# Nanobody substitutions against a Eubacteriales helix-turn-helix protein

The target is a helix-turn-helix protein from Eubacteriales.

Target sequence: MTREEKAKKLAKLLEYERLKRGMTQQEFSELLGIPRSSVTSYLLGNTLPGAKKIKIISQKLNLDIPKLLIE

Starting nanobody (numbered sequentially, not by an antibody scheme): EVQLVESGGGLVQPGGSLRLSCTASGMISSIHAVGWYRQAPGNQRELAATIFRDGFAMYADSVKGRFTISRDKNTVYLQMNSLKPEDTAVYYCHLSAYDRGGNDIQYWGQGTQVTVSS

Predicted complex (target, then binder):
Amino acid sequence: MTREEKAKKLAKLLEYERLKRGMTQQEFSELLGIPRSSVTSYLLGNTLPGAKKIKIISQKLNLDIPKLLIE
Amino acid sequence: EVQLVESGGGLVQPGGSLRLSCTASGMISSIHAVGWYRQAPGNQRELAATIFRDGFAMYADSVKGRFTISRDKNTVYLQMNSLKPEDTAVYYCHLSAYDRGGNDIQYWGQGTQVTVSS
């Protein structure tokens, strides 16, 4: 899976979690502790967060993001 | 301006099936996701299923394996099999689109009643 494909898949996973929680993009960025502009870029599938941020996101959402990306 | 029209709700016995349809009218460029939420009396609205622009689908655990979401052009379908009384709810079609600034624009249907009762 290419970096671009991972970014697009992560965007869908994150958007699903945001929508499931009924959150705006701003509220979701506050949940993750990540700046709004970075979260918007992740939700659009434009950038892939680094490993440290993926770990933070996984912890905040209580999901195994690395595993979900390969399924 | 996008308008969503749902259909396919009704009364069905436990174990039965229904197929919900949601047709979007208007400009639907920049669609990010289309999905179905449901709300039973006295409960919060919950996300049941979502399908993204590329056809990737995600489901709530409570419906996984029983519901299938699909899209054909401007129409999104929710095939609901092995229905249970706890699936009784008003089902709302929901469309998420992004504007040029990357902000989420959401559209909602008026809802269609699904009742599962013997």

None of these binders was made or assayed, so every structure and binding effect described here is a prediction.

## Phe56Pro + Tyr98Ser

Our first variant, Phe56Pro + Tyr98Ser, came out behind in the prediction. The binder's Phe56, in CDR2, had rested against the target's Lys12, while Tyr98, in CDR3, had hydrogen-bonded to target Glu15 and covered Leu44. No reliable binding arrangement emerged without these rings, and the starting sequence remained the working design.

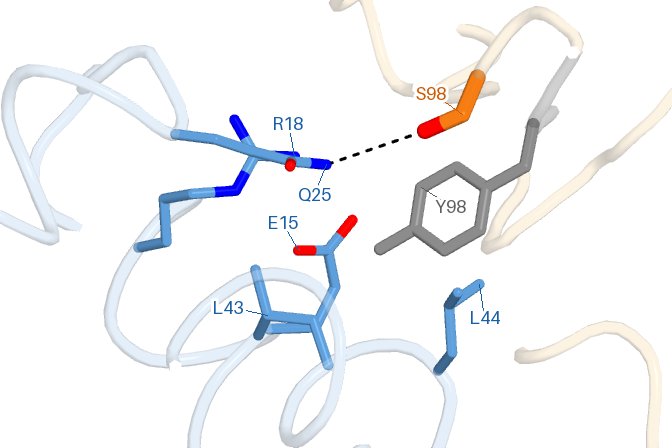
Tyr98Ser is shown near Glu15 and Leu44, with the old side chain gray, the new one orange and target residues blue. Throughout, dashed lines are the polar contacts of just the one model drawn; a bond that most other predictions lack is treated as absent in the text.

## Asp104Gly

Asp104Gly ranked higher. This CDR3 aspartate had formed a salt bridge with the target's Arg18, but also sat near its negatively charged Glu15. Glycine only grazed target Gln25, while the binder's Ser96 and Tyr98 gained contacts with Glu15. Relief of repulsion may have outweighed the lost bridge in this setting. The variant became the working design.

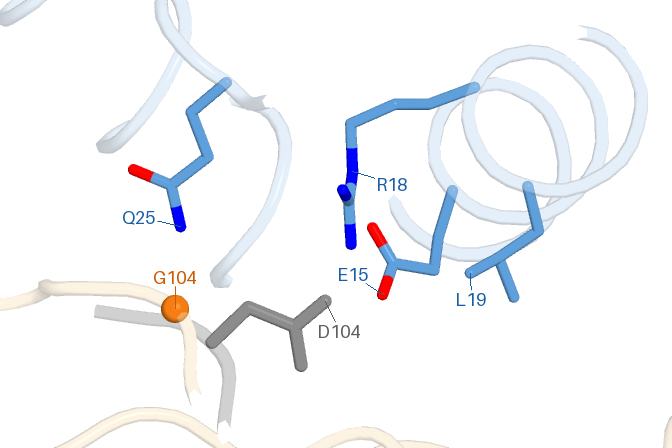
Asp104Gly is shown with the target's Glu15, Arg18 and Gln25.

## Thr50Phe + Asp54Pro + Tyr59Phe + Gly102Asp

Predicted affinity fell sharply with Thr50Phe + Asp54Pro + Tyr59Phe + Gly102Asp. In CDR2, Thr50 and the Tyr59 backbone had met the target's Tyr16, and Asp54 had paired with its Lys12. The backbone of CDR3's Gly102 had bonded to target Gln25. Proline could not supply the salt bridge, but with no dependable model of the complex, the cause stayed open.

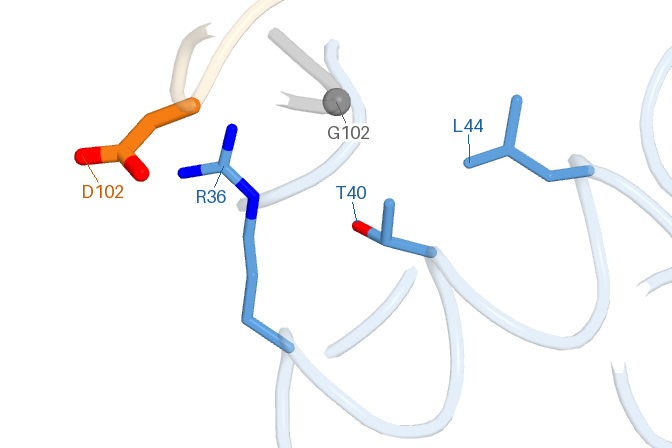
Gly102Asp is overlaid on the earlier design's pose, near the target's Arg36, Thr40 and Leu44.

## Phe52Ile + Gly102Ala

Phe52Ile + Gly102Ala ranked far lower. Isoleucine kept the CDR2 ring's contacts with the target's Lys12 and Glu15, while the backbone bond from position 102 moved from target Gln25 to Arg36. The binder's Asp54 also lost its salt bridge to Lys12, a plausible cost that could not be traced to either substitution alone.

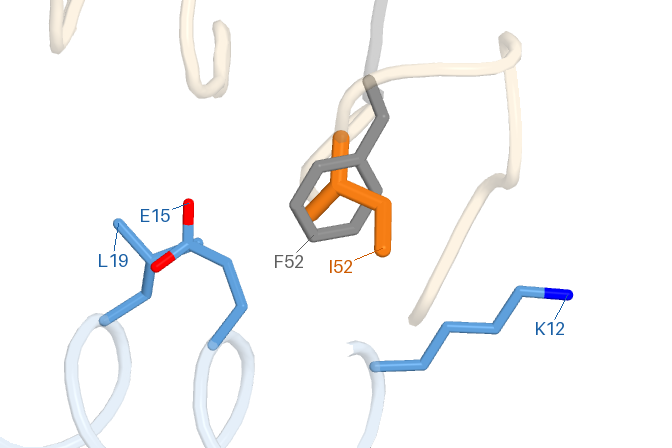
Phe52Ile is shown by the target's Lys12, Glu15 and Leu19, with the old binder overlaid on the new pose.

## Met58Val + Tyr59Met

The CDR2 pair Met58Val + Tyr59Met was expected to hurt badly. Met58 had lain against the target's Leu13 and Tyr16, and the Tyr59 backbone had bonded to that same tyrosine. Valine may have been too short for this hydrophobic patch, though the variant's placement was too uncertain to tell.

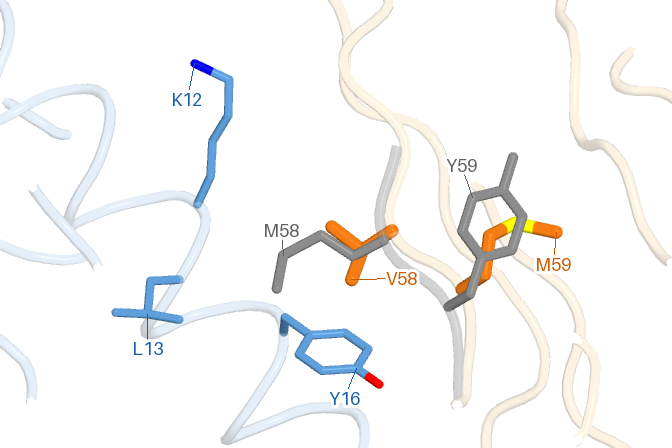
Met58Val + Tyr59Met is shown beside the target's Leu13 and Tyr16.

## Phe52Leu + Phe56Trp + Met58Tyr + Gly104Glu

Phe52Leu + Phe56Trp + Met58Tyr + Gly104Glu came out far behind in the prediction. The CDR2 substitutions reshaped the surface that had covered the target's Lys12, Leu13, Glu15 and Tyr16, and glutamate put a negative charge back into CDR3. No credible complex resulted, so we could not separate poor fit from repulsion.

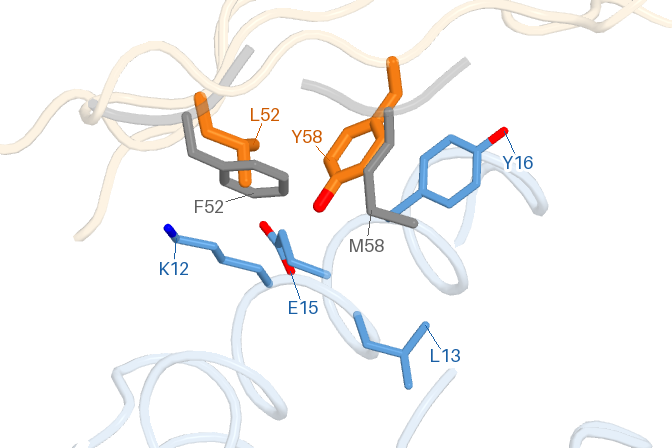
Met58Tyr and Phe52Leu are shown with the target's Lys12, Leu13, Glu15 and Tyr16.

## Ile31Tyr + His32Tyr

Predicted affinity rose with Ile31Tyr + His32Tyr, both in CDR1. Position 31 made no lasting target contact before or after. Tyr32, like the histidine, leaned on the target's Glu15 and bonded to its Leu43 backbone. The larger ring may have filled the site better, but the contacts did not explain the gain. Both tyrosines joined the working design.

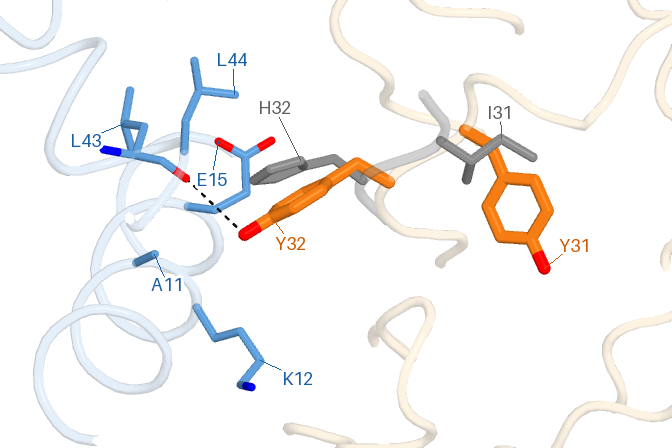
Ile31Tyr + His32Tyr is shown near the target's Glu15, Leu43 and Leu44.

## Gly104Asp + Gln106Phe

Gly104Asp + Gln106Phe ranked lower. Aspartate restored the salt bridge to the target's Arg18, and phenylalanine brought a previously idle CDR3 position against target Leu19. However, the binder's Ser96 lost its bond to Glu15, and Tyr98 lost its packing against Glu15 and Leu44. The new contacts apparently did not repay those losses.

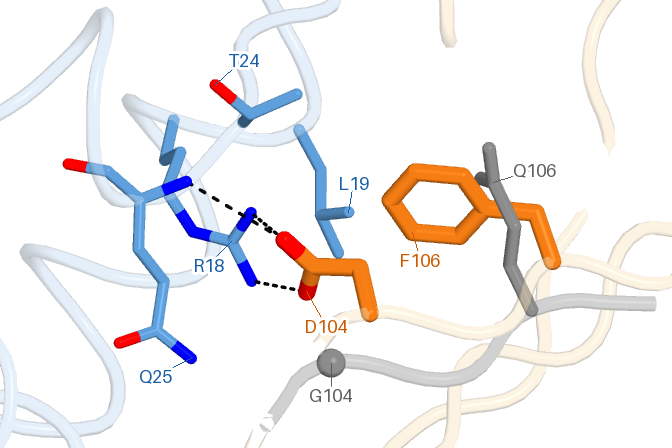
Gly104Asp + Gln106Phe is shown with the target's Arg18, Leu19, Thr24 and Gln25.

## Gly104Asp

On its own, Gly104Asp ranked far lower. The bridge to target Arg18 formed again, but the binder's Tyr98 lost its bond to that arginine and its packing against Glu15, and Gly102 let go of target Gln25. In this loop, the salt bridge seemed to come at its neighbors' expense.

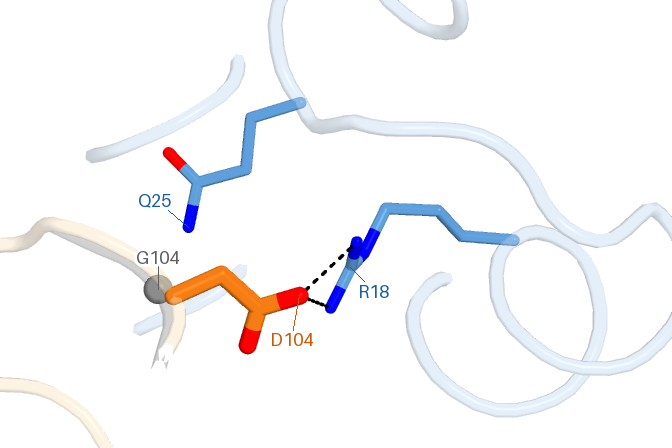
Gly104Asp is shown beside the target's Arg18 and Gln25.

## Gln106Phe

Gln106Phe alone was expected to hurt severely. The glutamine had held no stable target contact, yet replacing it left no trustworthy binding arrangement, so contacts offered no explanation. Notice that this substitution and Gly104Asp each did more harm separately than they had together.

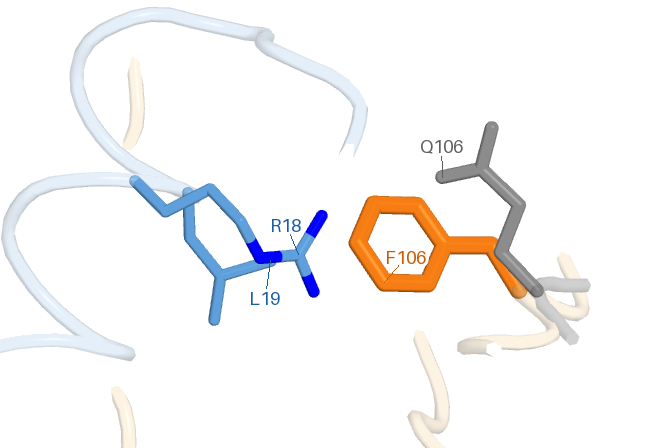
Gln106Phe is shown near the target's Arg18 and Leu19.

## Thr50Ser + Ala97Gly + Gly104Asp + Gln106Phe

Thr50Ser + Ala97Gly + Gly104Asp + Gln106Phe came out ahead in the prediction. Ser50 kept the contact with target Tyr16, and position 97, in CDR3, still had no steady partner. Asp104 now went beyond bridging to the target's Arg18, nestling against Thr24 and Gln25 and bonding to both the backbone and side chain of Gln25. Phe106 settled against target Thr24, and the binder's Tyr32 gained a bond to Gln25.

Since Gly104Asp + Gln106Phe had ranked lower without them, Ser50, Gly97 or both made the difference. Perhaps glycine's flexibility let CDR3 seat differently, though no variant isolated it. All four substitutions entered the working design.

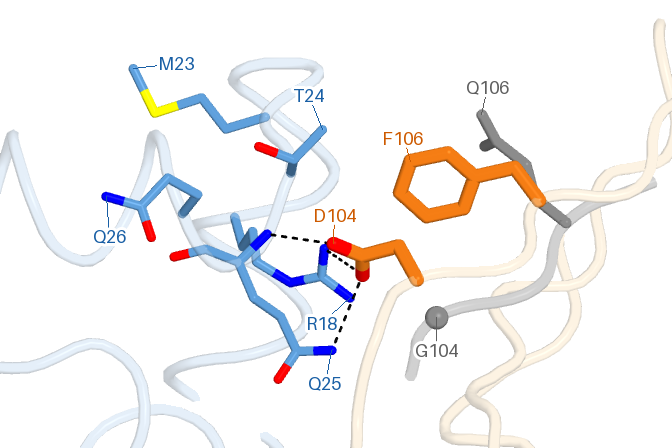
Gly104Asp and Gln106Phe are shown with the target's Arg18, Thr24 and Gln25.

## Ser30Gly + Tyr32Asp + Ser50Thr + Phe106Asp

Predicted affinity fell steeply with Ser30Gly + Tyr32Asp + Ser50Thr + Phe106Asp. Tyr32 had spanned the target's Glu15, Gln25, Leu43 and Leu44, and Phe106 had covered its Thr24. Neither aspartate held a contact. Position 30 in CDR1 stayed unengaged and Thr50 still met target Tyr16, so trading rings for short, charged groups was the likeliest cost.

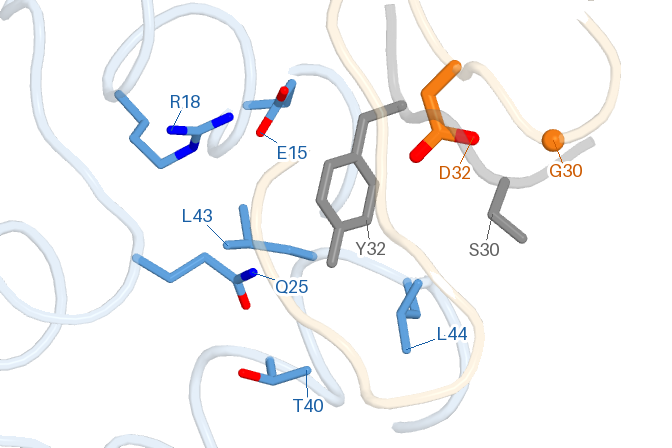
Tyr32Asp and Ser30Gly are shown with the target's Glu15, Gln25, Leu43 and Leu44.

## Val34Thr

Val34Thr ranked far lower, although neither side chain at this CDR1 position made steady target contact. The binder's Tyr32 slipped off target Leu43 and Leu44, and Asp54 lost its packing against Lys12. This position usually points into a nanobody's core, so a polar hydroxyl may have unsettled the support beneath the loops.

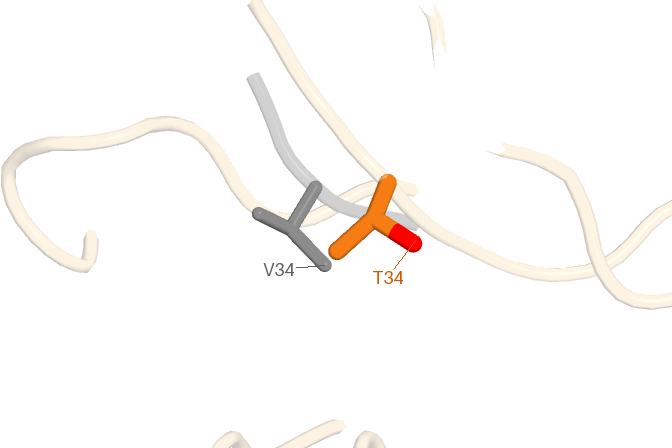
Val34Thr is shown, with no target residue close enough to draw.

## Ser50Arg + Phe52Tyr + Tyr59Thr + Tyr98Phe

Ser50Arg + Phe52Tyr + Tyr59Thr + Tyr98Phe came out far behind in the prediction. Arg50 reached the target's Leu19 as well as Tyr16, Thr59 kept the backbone bond, and Phe98 added target Glu15 and Leu43 to its Leu44 contact. But the binder shifted: Tyr52 missed Glu15, Tyr32 left Glu15 and Gln25, and Asp104 moved near Glu15's like charge. That displacement probably outweighed the local gains.

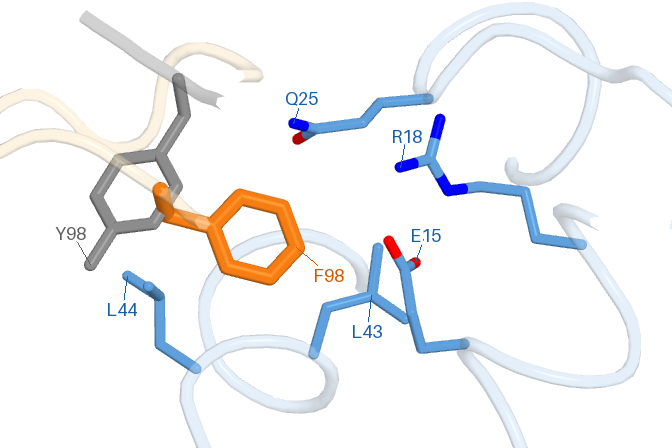
Tyr98Phe is shown among the target's Glu15, Leu43 and Leu44.

## Tyr98Ser

Tyr98Ser by itself was expected to hurt greatly. Serine gave up the ring's packing against target Leu44 for a hydrogen bond to Gln25. Meanwhile the binder's Tyr32 lost Gln25, and Ser96 lost its bond to target Arg18. The ring probably both covered the leucine and braced its neighbors.

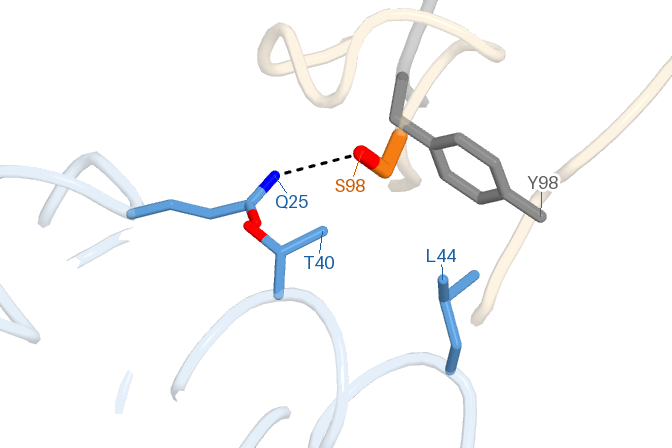
Tyr98Ser is shown near the target's Gln25, Thr40 and Leu44.

## Ser96Tyr + Asn103Tyr

The CDR3 pair Ser96Tyr + Asn103Tyr ranked far lower. Ser96 had bonded to the target's Glu15 and Arg18 while touching Leu19, and Asn103 had bonded to its Arg36. The variant could not be placed with any certainty. A ring may simply have been too bulky for the serine's niche.

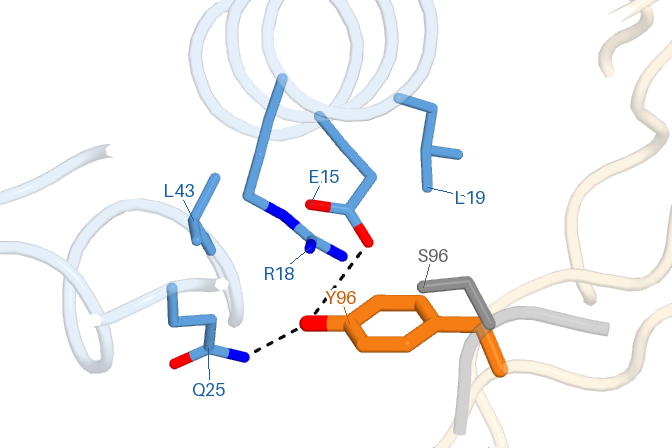
Ser96Tyr is shown with the target's Glu15, Arg18 and Leu19.

## Tyr32Ile + Ser50Val

Predicted affinity fell with Tyr32Ile + Ser50Val. Valine still met the target's Tyr16, but Ile32 retained only Glu15, giving up Gln25, Leu43 and Leu44. The binder's Tyr98 picked up polar contacts while Ser96 lost some of its hold. Hydrophobicity alone seemed a poor replacement for tyrosine's reach and hydroxyl.

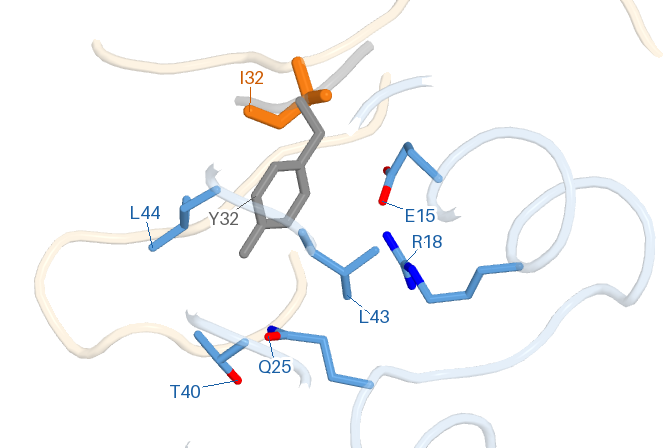
Tyr32Ile is shown with the target's Glu15, Gln25, Leu43 and Leu44.

## Tyr32Thr + Asp54Trp + Met58Tyr + Gly102Gln

Tyr32Thr + Asp54Trp + Met58Tyr + Gly102Gln ranked far lower. Thr32 offered only a bond to target Glu15, Trp54 covered Ala11 and Lys12 without a salt bridge, and the Gln102 backbone switched from target Gln25 to Arg36. Tyr58 still touched target Tyr16, but the binder's Tyr59 and Ala60 lost their backbone bonds to it. Any of these losses could have contributed.

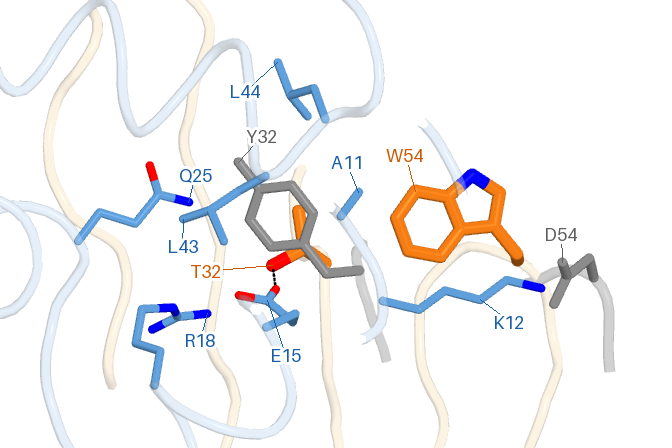
Tyr32Thr and Asp54Trp are shown with the target's Ala11, Lys12 and Glu15.

## Gly101Leu

Predicted affinity dropped a long way with Gly101Leu. This CDR3 glycine had only brushed the target's Arg36, and leucine found no lasting partner. The binder's Tyr32 lost target Gln25 and Leu43, suggesting that the loop needed glycine's backbone freedom or small size.

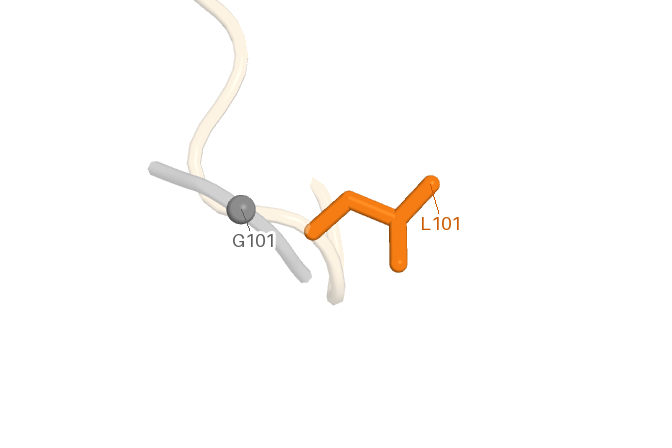
Gly101Leu is shown, with no target residue within drawing range.

## The resulting design and its interface

The best design overall carried Ile31Tyr + His32Tyr + Thr50Ser + Ala97Gly + Gln106Phe, with Asp104 removed and later restored. It ranked far higher than the start, and its interface was predicted with confidence.

Final sequence: EVQLVESGGGLVQPGGSLRLSCTASGMISSYYAVGWYRQAPGNQRELAASIFRDGFAMYADSVKGRFTISRDKNTVYLQMNSLKPEDTAVYYCHLSGYDRGGNDIFYWGQGTQVTVSS

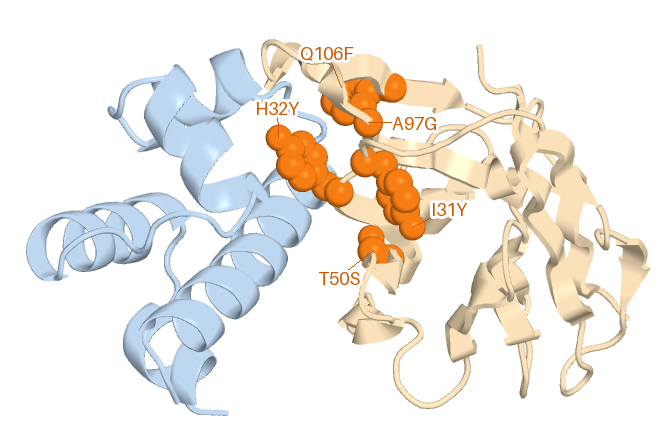
The final complex is shown with the target pale blue, the binder pale orange and side chains that differ from the start as orange spheres.

Along the target's helix from Lys12 to Lys20, the predictions favored keeping the starting contacts. The binder's Phe52 and Phe56 flanked Lys12, and Asp54 supplied the opposite charge. Target Tyr16 was held by hydrophobic Leu47 and Met58, a small side chain at 50, and the backbones of 59 and 60. These positions were mostly changed in groups or left alone, so their individual importance remained uncertain.

Around the target's Glu15, Gln25, Leu43 and Leu44, the predictions favored tyrosines at binder positions 32 and 98. Small, polar Ser96 bonded to target Glu15 and Arg18, and Asn103 reached Arg36. Asp104 and Phe106, facing the target's Arg18, Thr24 and Gln25, were favored as a pair only once Ser50 and Gly97 accompanied them.

The predictions argued against shrinking the interface rings, adding bulk at the CDR3 glycines 101 and 102, making Val34 polar, or placing an acid near target Glu15. Above all, they favored substitutions whose new contacts left the surrounding interface largely in place.